The target was the peptidase M4 C-terminal domain-containing protein from Actinomycetes.

Target sequence: MHYSSGPLNHWFYLASEGSGAKTVNGVSSNSPTCNNKPVTGAGRDVAAKVWYATLTNELTSRSGYAEAREGAIRQAKAIYGKGSAQCTSVAAAFDGIAVPAGTQTCSN

Starting binder sequence: MTLEELLEKIKNIESKEQAIEVLKNVLEFEDKDELNKIKKENAERLAEAIEKFHPEDGLGVFVAAVLISNGADDNGLSSEERKEMLNFAIERLQ

Here is the predicted structure of the unmutated complex.
């Protein structure tokens, strides 16, 4: 894949842990969003399962961030269902790193 | 190997090869109940080491999530899914 590490690592953190200030090993951190909207994390298990399914079932060496978003939302729906909180967190995390929505939404 | 030995290896990762070795140790760890006692901070240390050597696709954070997953609810990873994901991570690091 032809991604830089920053945005995708940020997406993973947002989808798993959510946005906002957190304390890690006694050190405060903040995971902001590019759109100033909060993200509710779905947990590391959910983010890992969705990202694994996307990497293995959806993406190719030619895939970009838009394709990653489309695949991740499709996989989140397949695993957790349309309208699920898990899918909502996945989509919101992509919004939070400024990857625009395509045809896949958590409703369709 | 013991859980304490594994945790010491995680703490001392200084190369990509050592990170791969640690993942292989986790994959083949015989006492899965004891392995499930890995704390979040140790998983995050491994994640940081992996992200240093493979910064492209969130692999380090992915591995941390896999290590601390306990499969306790509808969202959890099965033992077989965990193994599959660890093998995937080992392949990506190579």
């Amino acid at each position: 894949m032809h991604y830089s590490s920053g945005p995708l690592n940020h997406w993973f953190y947002l989808a798993s842990e959510g946005s906002g200030a957190k304390t890690v090993n006694g050190v405060s951190s903040n995971s902001p969003t590019c759109n100033n909207k909060p993200v509710t994390g779905a947990g590391r298990d959910v983010a890992a399962k969705v990202w694994y399914a996307t990497l293995t079932n959806e993406l190719t060496s030619r895939s970009g961030y838009a394709e990653a978003r489309e695949g991740a939302i499709r996989q989140a729906k397949a695993i957790y269902g349309k309208g699920s909180a898990q899918c909502t967190s996945v989509a919101a995390a992509f919004d939070g790193i400024a990857v625009p929505a395509g045809t896949q939404t958590c409703s369709n | 190997m013991t859980l304490e030995e594994l945790l010491e290896k995680i703490k001392n990762i200084e190369s990509k090869e050592q990170a791969i070795e640690v993942l292989k140790n986790v994959l083949e760890f015989e006492d899965k109940d004891e392995l499930n006692k890995i704390k979040k901070e140790n998983a995050e240390r491994l994640a940081e080491a992996i992200e240093k050597f493979h910064p492209e696709d969130g692999l380090g954070v992915f591995v941390a999530a896999v290590l601390i997953s306990n499969g306790a609810d509808d969202n959890g990873l099965s033992s077989e899914e965990r193994k599959e994901m660890l093998n995937f991570a080992i392949e990506r690091l190579q």

All structures and outcomes here were computed from models of the binding interface, and none was measured.

## Variant 1

Mutating the binder with D57->H, V61->I and E84->P seemed to diminish predicted affinity. These changes removed a loop charge, enlarged a helix 4 side chain and put proline in helix 5, where it could strain the backbone. Neither the start nor the variant docked convincingly, so the comparison was uncertain, and the start remained the current lead.

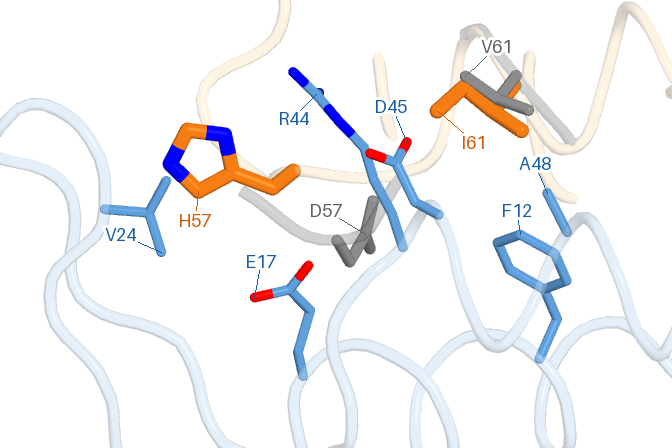
D57->H and V61->I near target F12, R44 and D45, with the old binder overlaid on the new pose, old side chains in gray, new ones in orange and target residues in blue. The close-ups each come from a single predicted structure, whose polar contacts are dashed; the description keeps to bonds found in a majority of the models.

## Variant 2

Next came E56->L, F62->D and M85->Y, and the predicted call was reduced binding. A loop acid became hydrophobic, helix 4 traded an aromatic ring for a charge, and helix 5 gained a ring. With no reliable placement on the target, I could not apportion the loss.

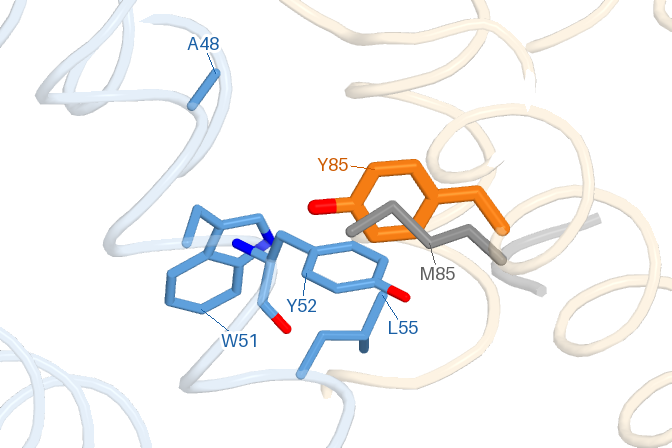
M85->Y near target W51, Y52 and L55, with the old binder overlaid on the new pose.

## Variant 3

Grafting G58->N, N75->L and L77->W onto the current lead loosened its modelled grip. All three lay in loops, where losing a glycine or adding bulk can change how the chain turns. The binding mode stayed unresolved, leaving that only a possibility.

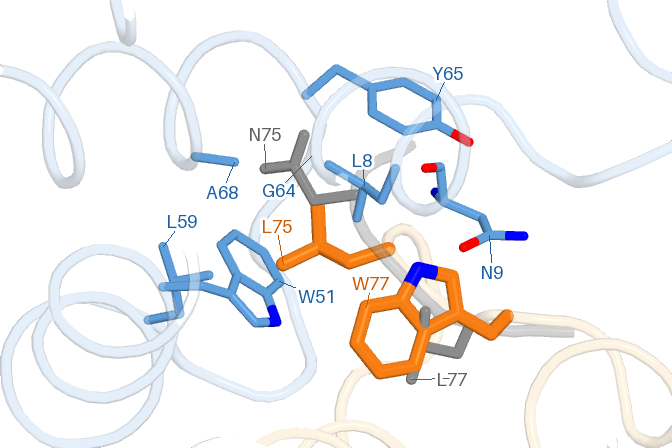
N75->L and L77->W near target L8, W51 and Y65, with the old binder overlaid on the new pose.

## Variant 4

Set against the current lead, the E51->Q, F62->E variant was predicted to bind more weakly. It neutralized an acid in helix 3 and again replaced the helix 4 phenylalanine with a charge. Losing hydrophobic surface might have mattered, but there were no trustworthy contacts to check.

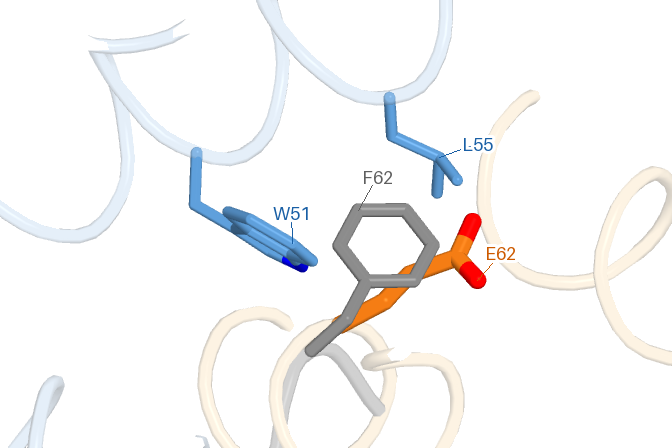
F62->E near target W51 and L55, with the old binder overlaid on the new pose.

## Variant 5

E44->Y, F62->W and N70->E appeared to lower computed affinity. This time binder position 62 stayed aromatic but grew, while helix 3 gained a tyrosine and a loop gained an acid. The docking was still too uncertain to say which change hurt.

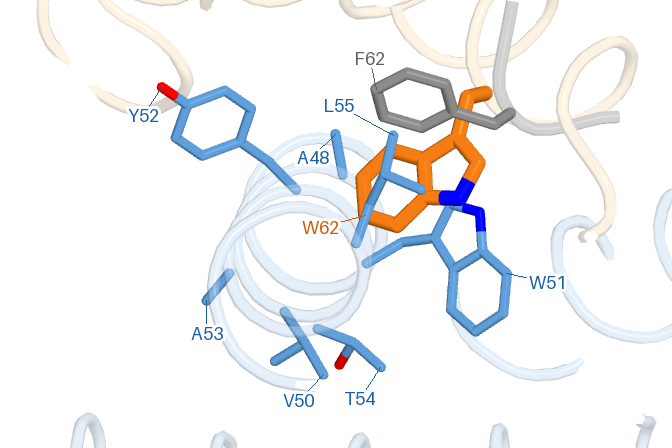
F62->W near target A48, W51, Y52 and L55, with the old binder overlaid on the new pose.

## Variant 6

For K40->L, E51->H and E81->W, the prediction was reduced binding. Three charged side chains in helices 3 and 5 gave way to leucine, histidine and tryptophan. The added hydrophobic surface did not produce a credible complex, and the variant was dropped.

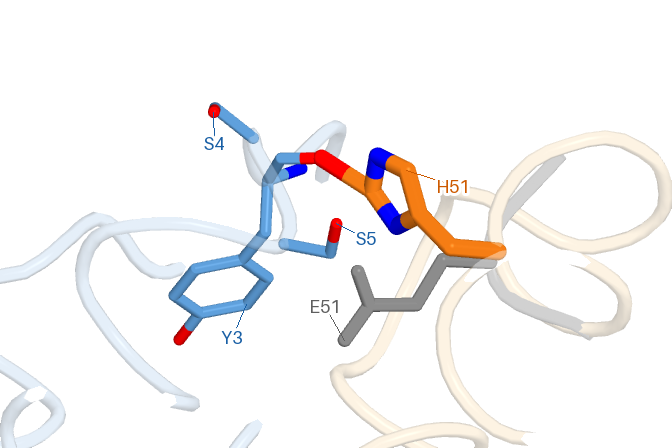
E51->H near target Y3, S4 and S5, with the old binder overlaid on the new pose.

## Variant 7

Adding E51->Q, D74->F and E84->F to the current lead weakened its predicted hold. The binder lost three acids and gained phenylalanines in a loop and helix 5. Rings need a complementary surface to help, and the model gave no dependable sign that these had found one.

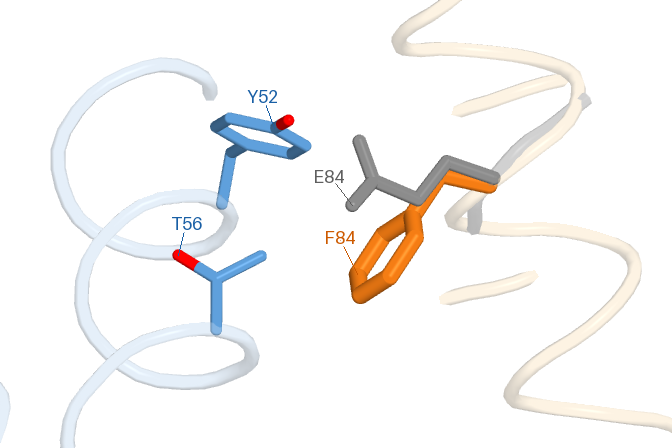
E84->F near target Y52 and T56, with the old binder overlaid on the new pose.

## Variant 8

The variant with E56->L, E84->K and M85->D was expected to bind less tightly than the current lead. Besides making a loop more hydrophobic, it reversed one charge in helix 5 and introduced another beside it. Its placement was also doubtful, so the starting sequence stayed in the lead.

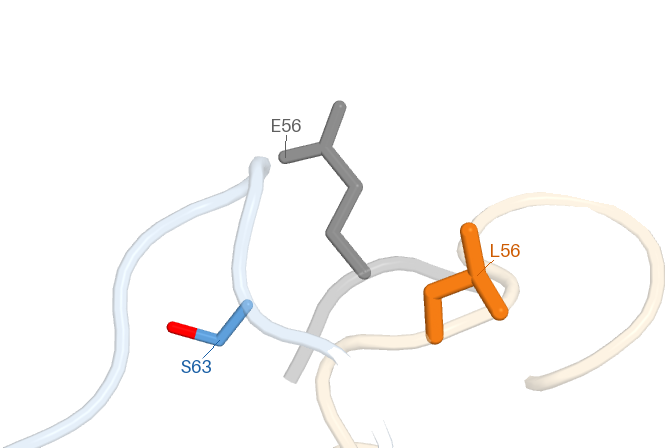
E56->L near target S63, with the old binder overlaid on the new pose.

## Variant 9

E41->Q, G76->N and E84->R seemed to enhance predicted affinity greatly. The binder now docked convincingly, yet the new side chains did little at the interface. Q41 in helix 3 made no consistent contact, N76 in a loop grazed the target's D45, and R84 in helix 5 just reached the target's Y52.

Such light contacts did not explain the gain. A shift in overall charge or loop shape might have contributed, but no single mutation could be credited. All three went forward in the new current lead.

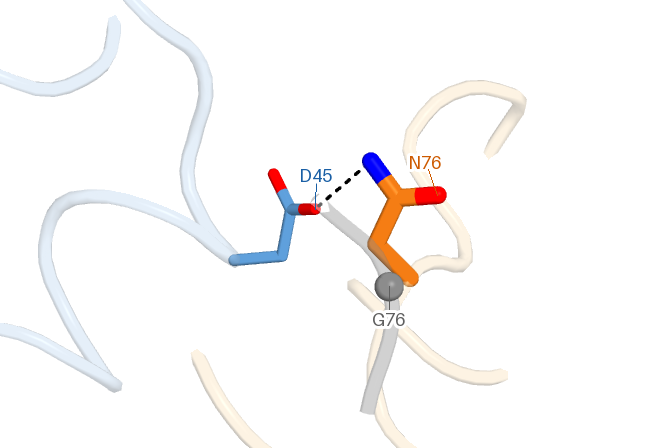
G76->N beside target D45.

## Variant 10

With Q41->N and R92->P, the call was a large drop in predicted binding. The binder's Q41 had no stable partner and its R92 only brushed the target's L55, yet the variant lost its defined binding mode. Proline might have frayed the end of helix 5, although its effect was not separated from that of the shorter amide at 41. Neither was kept.

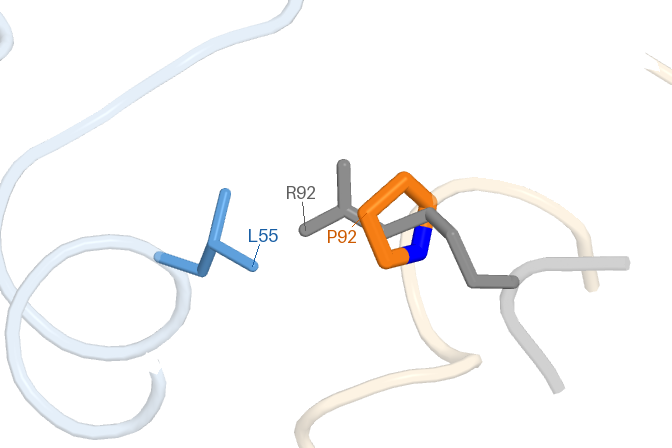
R92->P near target L55, with the variant overlaid on the earlier design's pose.

## Variant 11

Putting V61->L and E81->D into the current lead sharply loosened its modelled grip. The binder's V61 had rested against the target's N9 and F12, and its E81 had formed a salt bridge with the target's K49. No reliable docking survived these conservative-looking changes. Leucine might have crowded a snug site, or aspartate might have fallen short of the lysine. The lead stood.

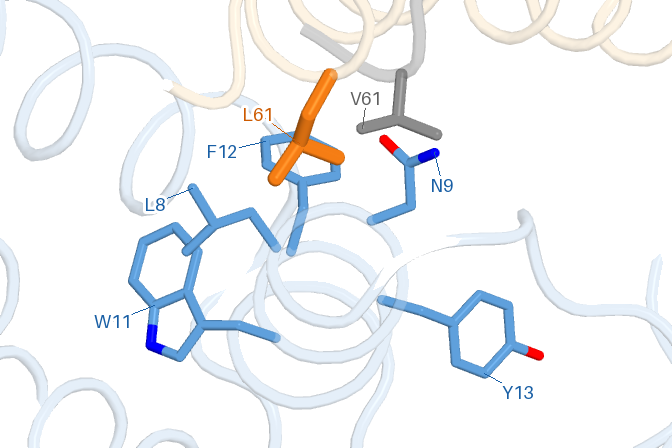
V61->L among target L8, N9, F12 and Y13.

## Variant 12

Against the current lead, the Q41->H, P55->F, A65->S variant was predicted to bind far more weakly. The binder's Q41 had no lasting contact, but its loop residue P55 had shared a backbone hydrogen bond with the target's S5, and A65 in helix 4 had nestled against the target's F12. The docking became unreliable. Freeing the loop from proline or placing a hydroxyl by the ring could have been responsible, and the set was discarded.

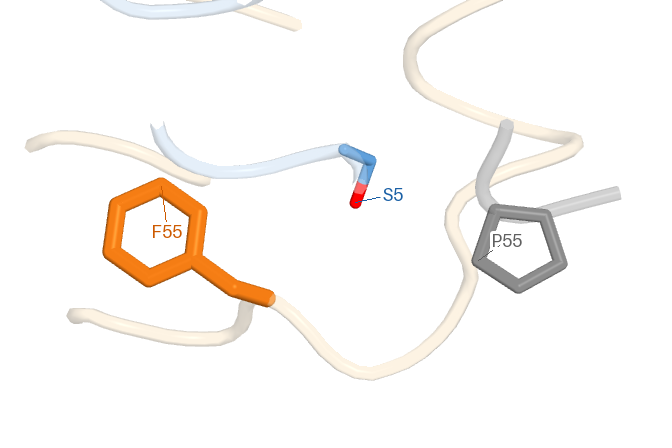
P55->F near target S5, with the variant overlaid on the earlier design's pose.

## Variant 13

E51->D and I68->K appeared to enhance computed affinity. In helix 3, the binder's E51 had hydrogen-bonded to the target's S5 and N9 and leaned on S5, whereas the shorter D51 kept only the bond to N9. In helix 4, K68 lay against the target's R44 much as I68 had, presumably using its hydrocarbon stem despite the like charges.

Nothing in these contacts accounted for the gain. The pair was carried forward together as the current lead.

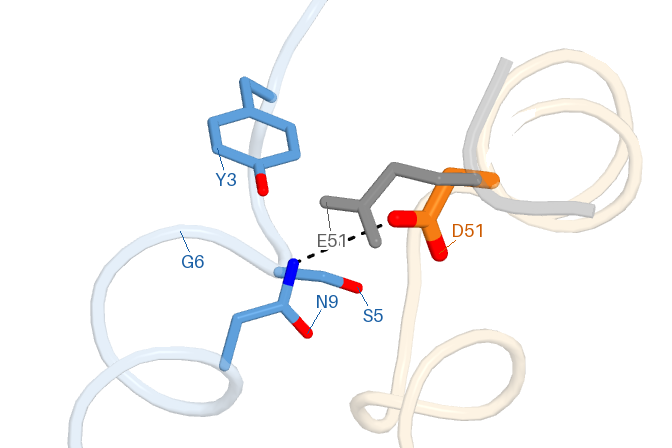
E51->D near target Y3, S5 and N9.

## Variant 14

The prediction for V61->T and R84->H was greatly reduced binding. Threonine kept roughly the shape of the binder's valine but brought a hydroxyl to the spot against the target's N9 and F12. Histidine replaced an arginine that had only skimmed the target's Y52. The complex was no longer well defined. I suspected the polarity at 61, though histidine could not be cleared, and both were dropped.

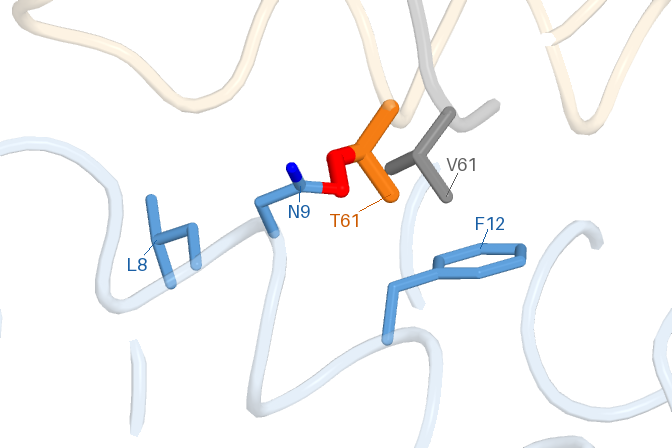
V61->T near target L8, N9 and F12.

## Variant 15

Grafting S69->E, N76->G and R84->E onto the current lead left its modelled grip about the same. The binder's E84 hydrogen-bonded to the target's Y52 and lay against it, a fuller contact than arginine had made. However, E69 lost serine's faint touch on the target's D45, and G76 only grazed the target's D45 and K49 where N76 had made a backbone hydrogen bond to D45. The bond from binder P55 to target S5 also disappeared. Gains and losses may have cancelled, and the lead was unchanged.

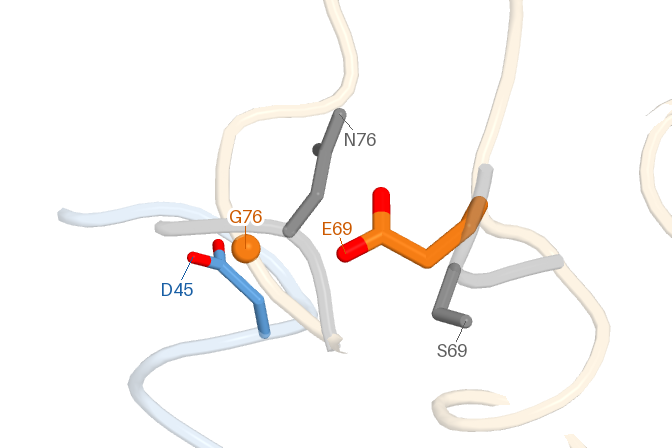
N76->G and S69->E near target D45.

## Variant 16

Compared with the current lead, the E56->L, N75->F, M85->A variant was expected to bind much more weakly. Among the binder's loop residues, E56 had just reached the target's S5, and N75 had rested on the target's V46. M85 in helix 5 had lain across the target's K49 and Y52. The variant had no dependable placement. Alanine probably could not fill methionine's space, but either bulky loop substitution might also have interfered. None was retained.

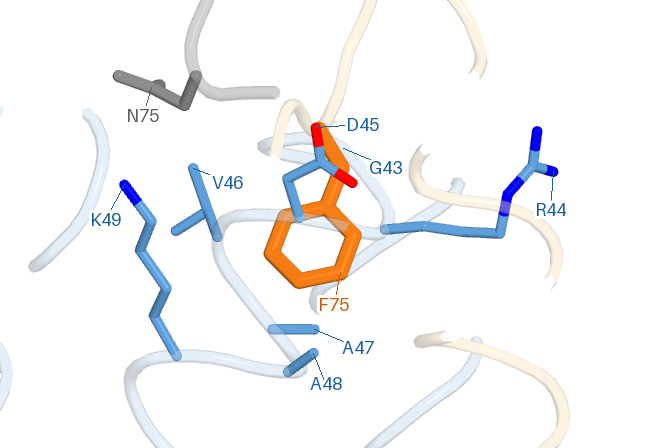
N75->F near target G43 through K49, with the variant overlaid on the earlier design's pose.

## Variant 17

V61->A and A65->N seemed to leave predicted affinity essentially intact. The binder's A61 still met the target's N9 and F12, while N65 kept alanine's contacts with target F12 and R44 and added a hydrogen bond to target S16. Nearby, binder S69 bonded to the target's D45 backbone, D73 formed a salt bridge with target R44, and N75 settled against target G43. The binder's N76 lost its bond to D45.

A small nonpolar residue at 61 was thus tolerated in this pairing, as was a polar one at 65. With no net gain, the lead stayed.

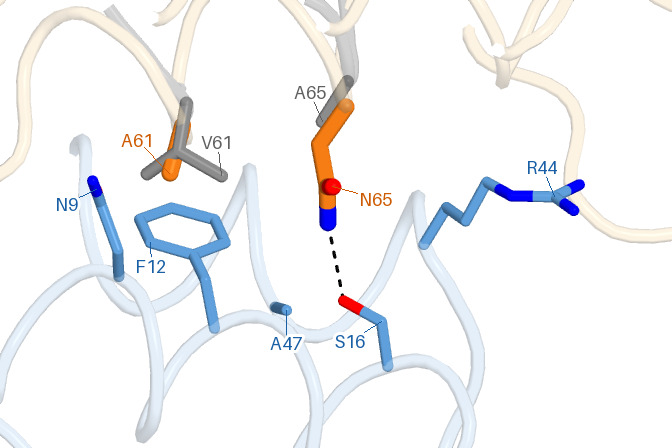
A65->N and V61->A near target N9, F12, S16 and R44.

## Variant 18

For Q41->E, F53->Y and R84->E, the predicted call was enhanced binding. Binder positions 41 and 53 in helix 3 made no consistent target contact before or after. E84 again replaced arginine's glancing touch on the target's Y52 with a hydrogen bond and close packing, plausibly because a carboxylate suits the tyrosine hydroxyl.

Elsewhere, the binder's S69 and N75 closed against the target's R44, and D73 formed a salt bridge to it. Backbone bonds from binder P55 to target S5 and from binder N76 to target D45 were lost. Since R84->E had also appeared in a neutral variant, I could not credit it alone. This became the current lead, with the starting glutamates restored at 41 and 84.

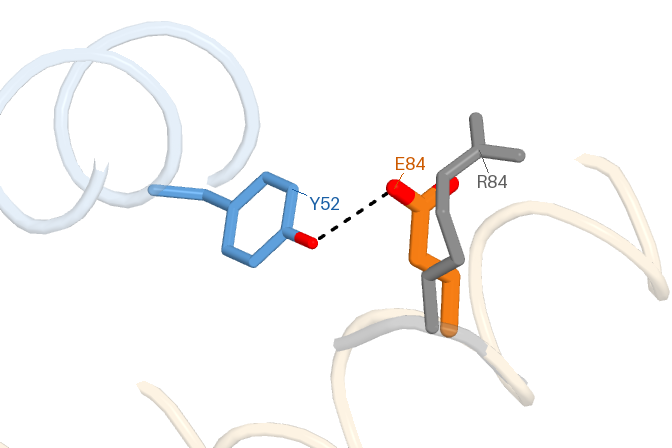
R84->E beside target Y52.

## Variant 19

Introducing D57->N and E81->Y greatly loosened the current lead's predicted grip. The binder's loop residue D57 had made a backbone hydrogen bond to the target's W51 and rested against its L55, while E81 had paired with the target's K49. Tyrosine could not supply that salt bridge, and asparagine might have altered the loop. The docking lost its definition, and the lead was retained.

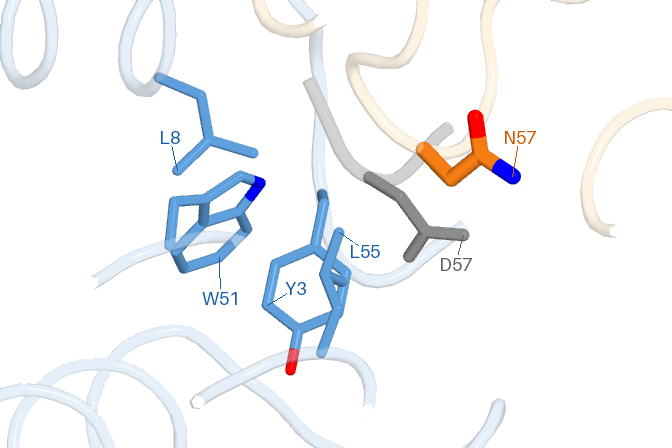
D57->N near target Y3, L8, W51 and L55, with the variant overlaid on the earlier design's pose.

## The best design and what the predictions favor

Variant 18 was the best overall, with a confidently modelled interface and far stronger predicted binding than the start. Its net mutations were E51->D, F53->Y, I68->K and G76->N.

Final binder sequence: MTLEELLEKIKNIESKEQAIEVLKNVLEFEDKDELNKIKKENAERLAEAIDKYHPEDGLGVFVAAVLKSNGADDNNLSSEERKEMLNFAIERLQ

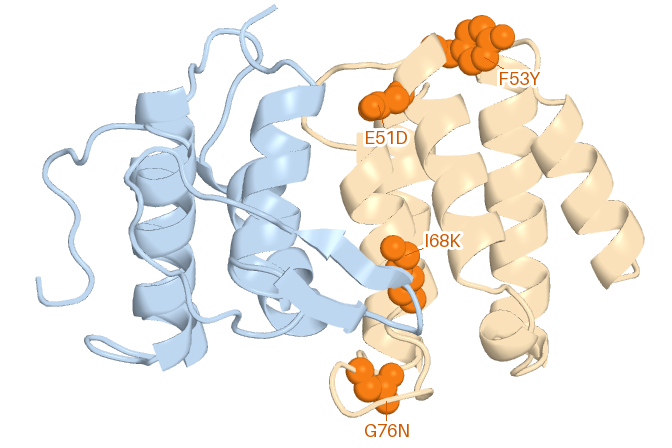
The whole final complex, with the target in pale blue, the binder in pale orange and side chains that differ from the start as orange spheres.

The predictions favored a hydrophobic center laid across the target's helices. The binder's aromatic F62 met target F12, A48, W51 and Y52, with the small V61 and A65 also against F12. The binder's larger hydrophobic residues continued that surface: L77 against target D45 and K49, M85 against K49 and Y52, and F88 against Y52, L55 and T56.

Around this center, the models favored well-placed acids. Binder D73 paired with target R44, E81 with target K49, and E84 with target Y52, while D51 hydrogen-bonded to target S5 in the final model. The binder's K68, S69 and N75 gathered around R44, its D57 met target W51 and L55, and its K40 rested against target N25.

The predictions argued against enlarging binder position 61 or making it polar, shortening or neutralizing E81, trimming M85, replacing P55 or D57, and putting proline in helix 5. Each of those changes came with other mutations, so the warnings are inferences. The safest reading favors keeping the hydrophobic center snug and the acids long enough to reach their partners.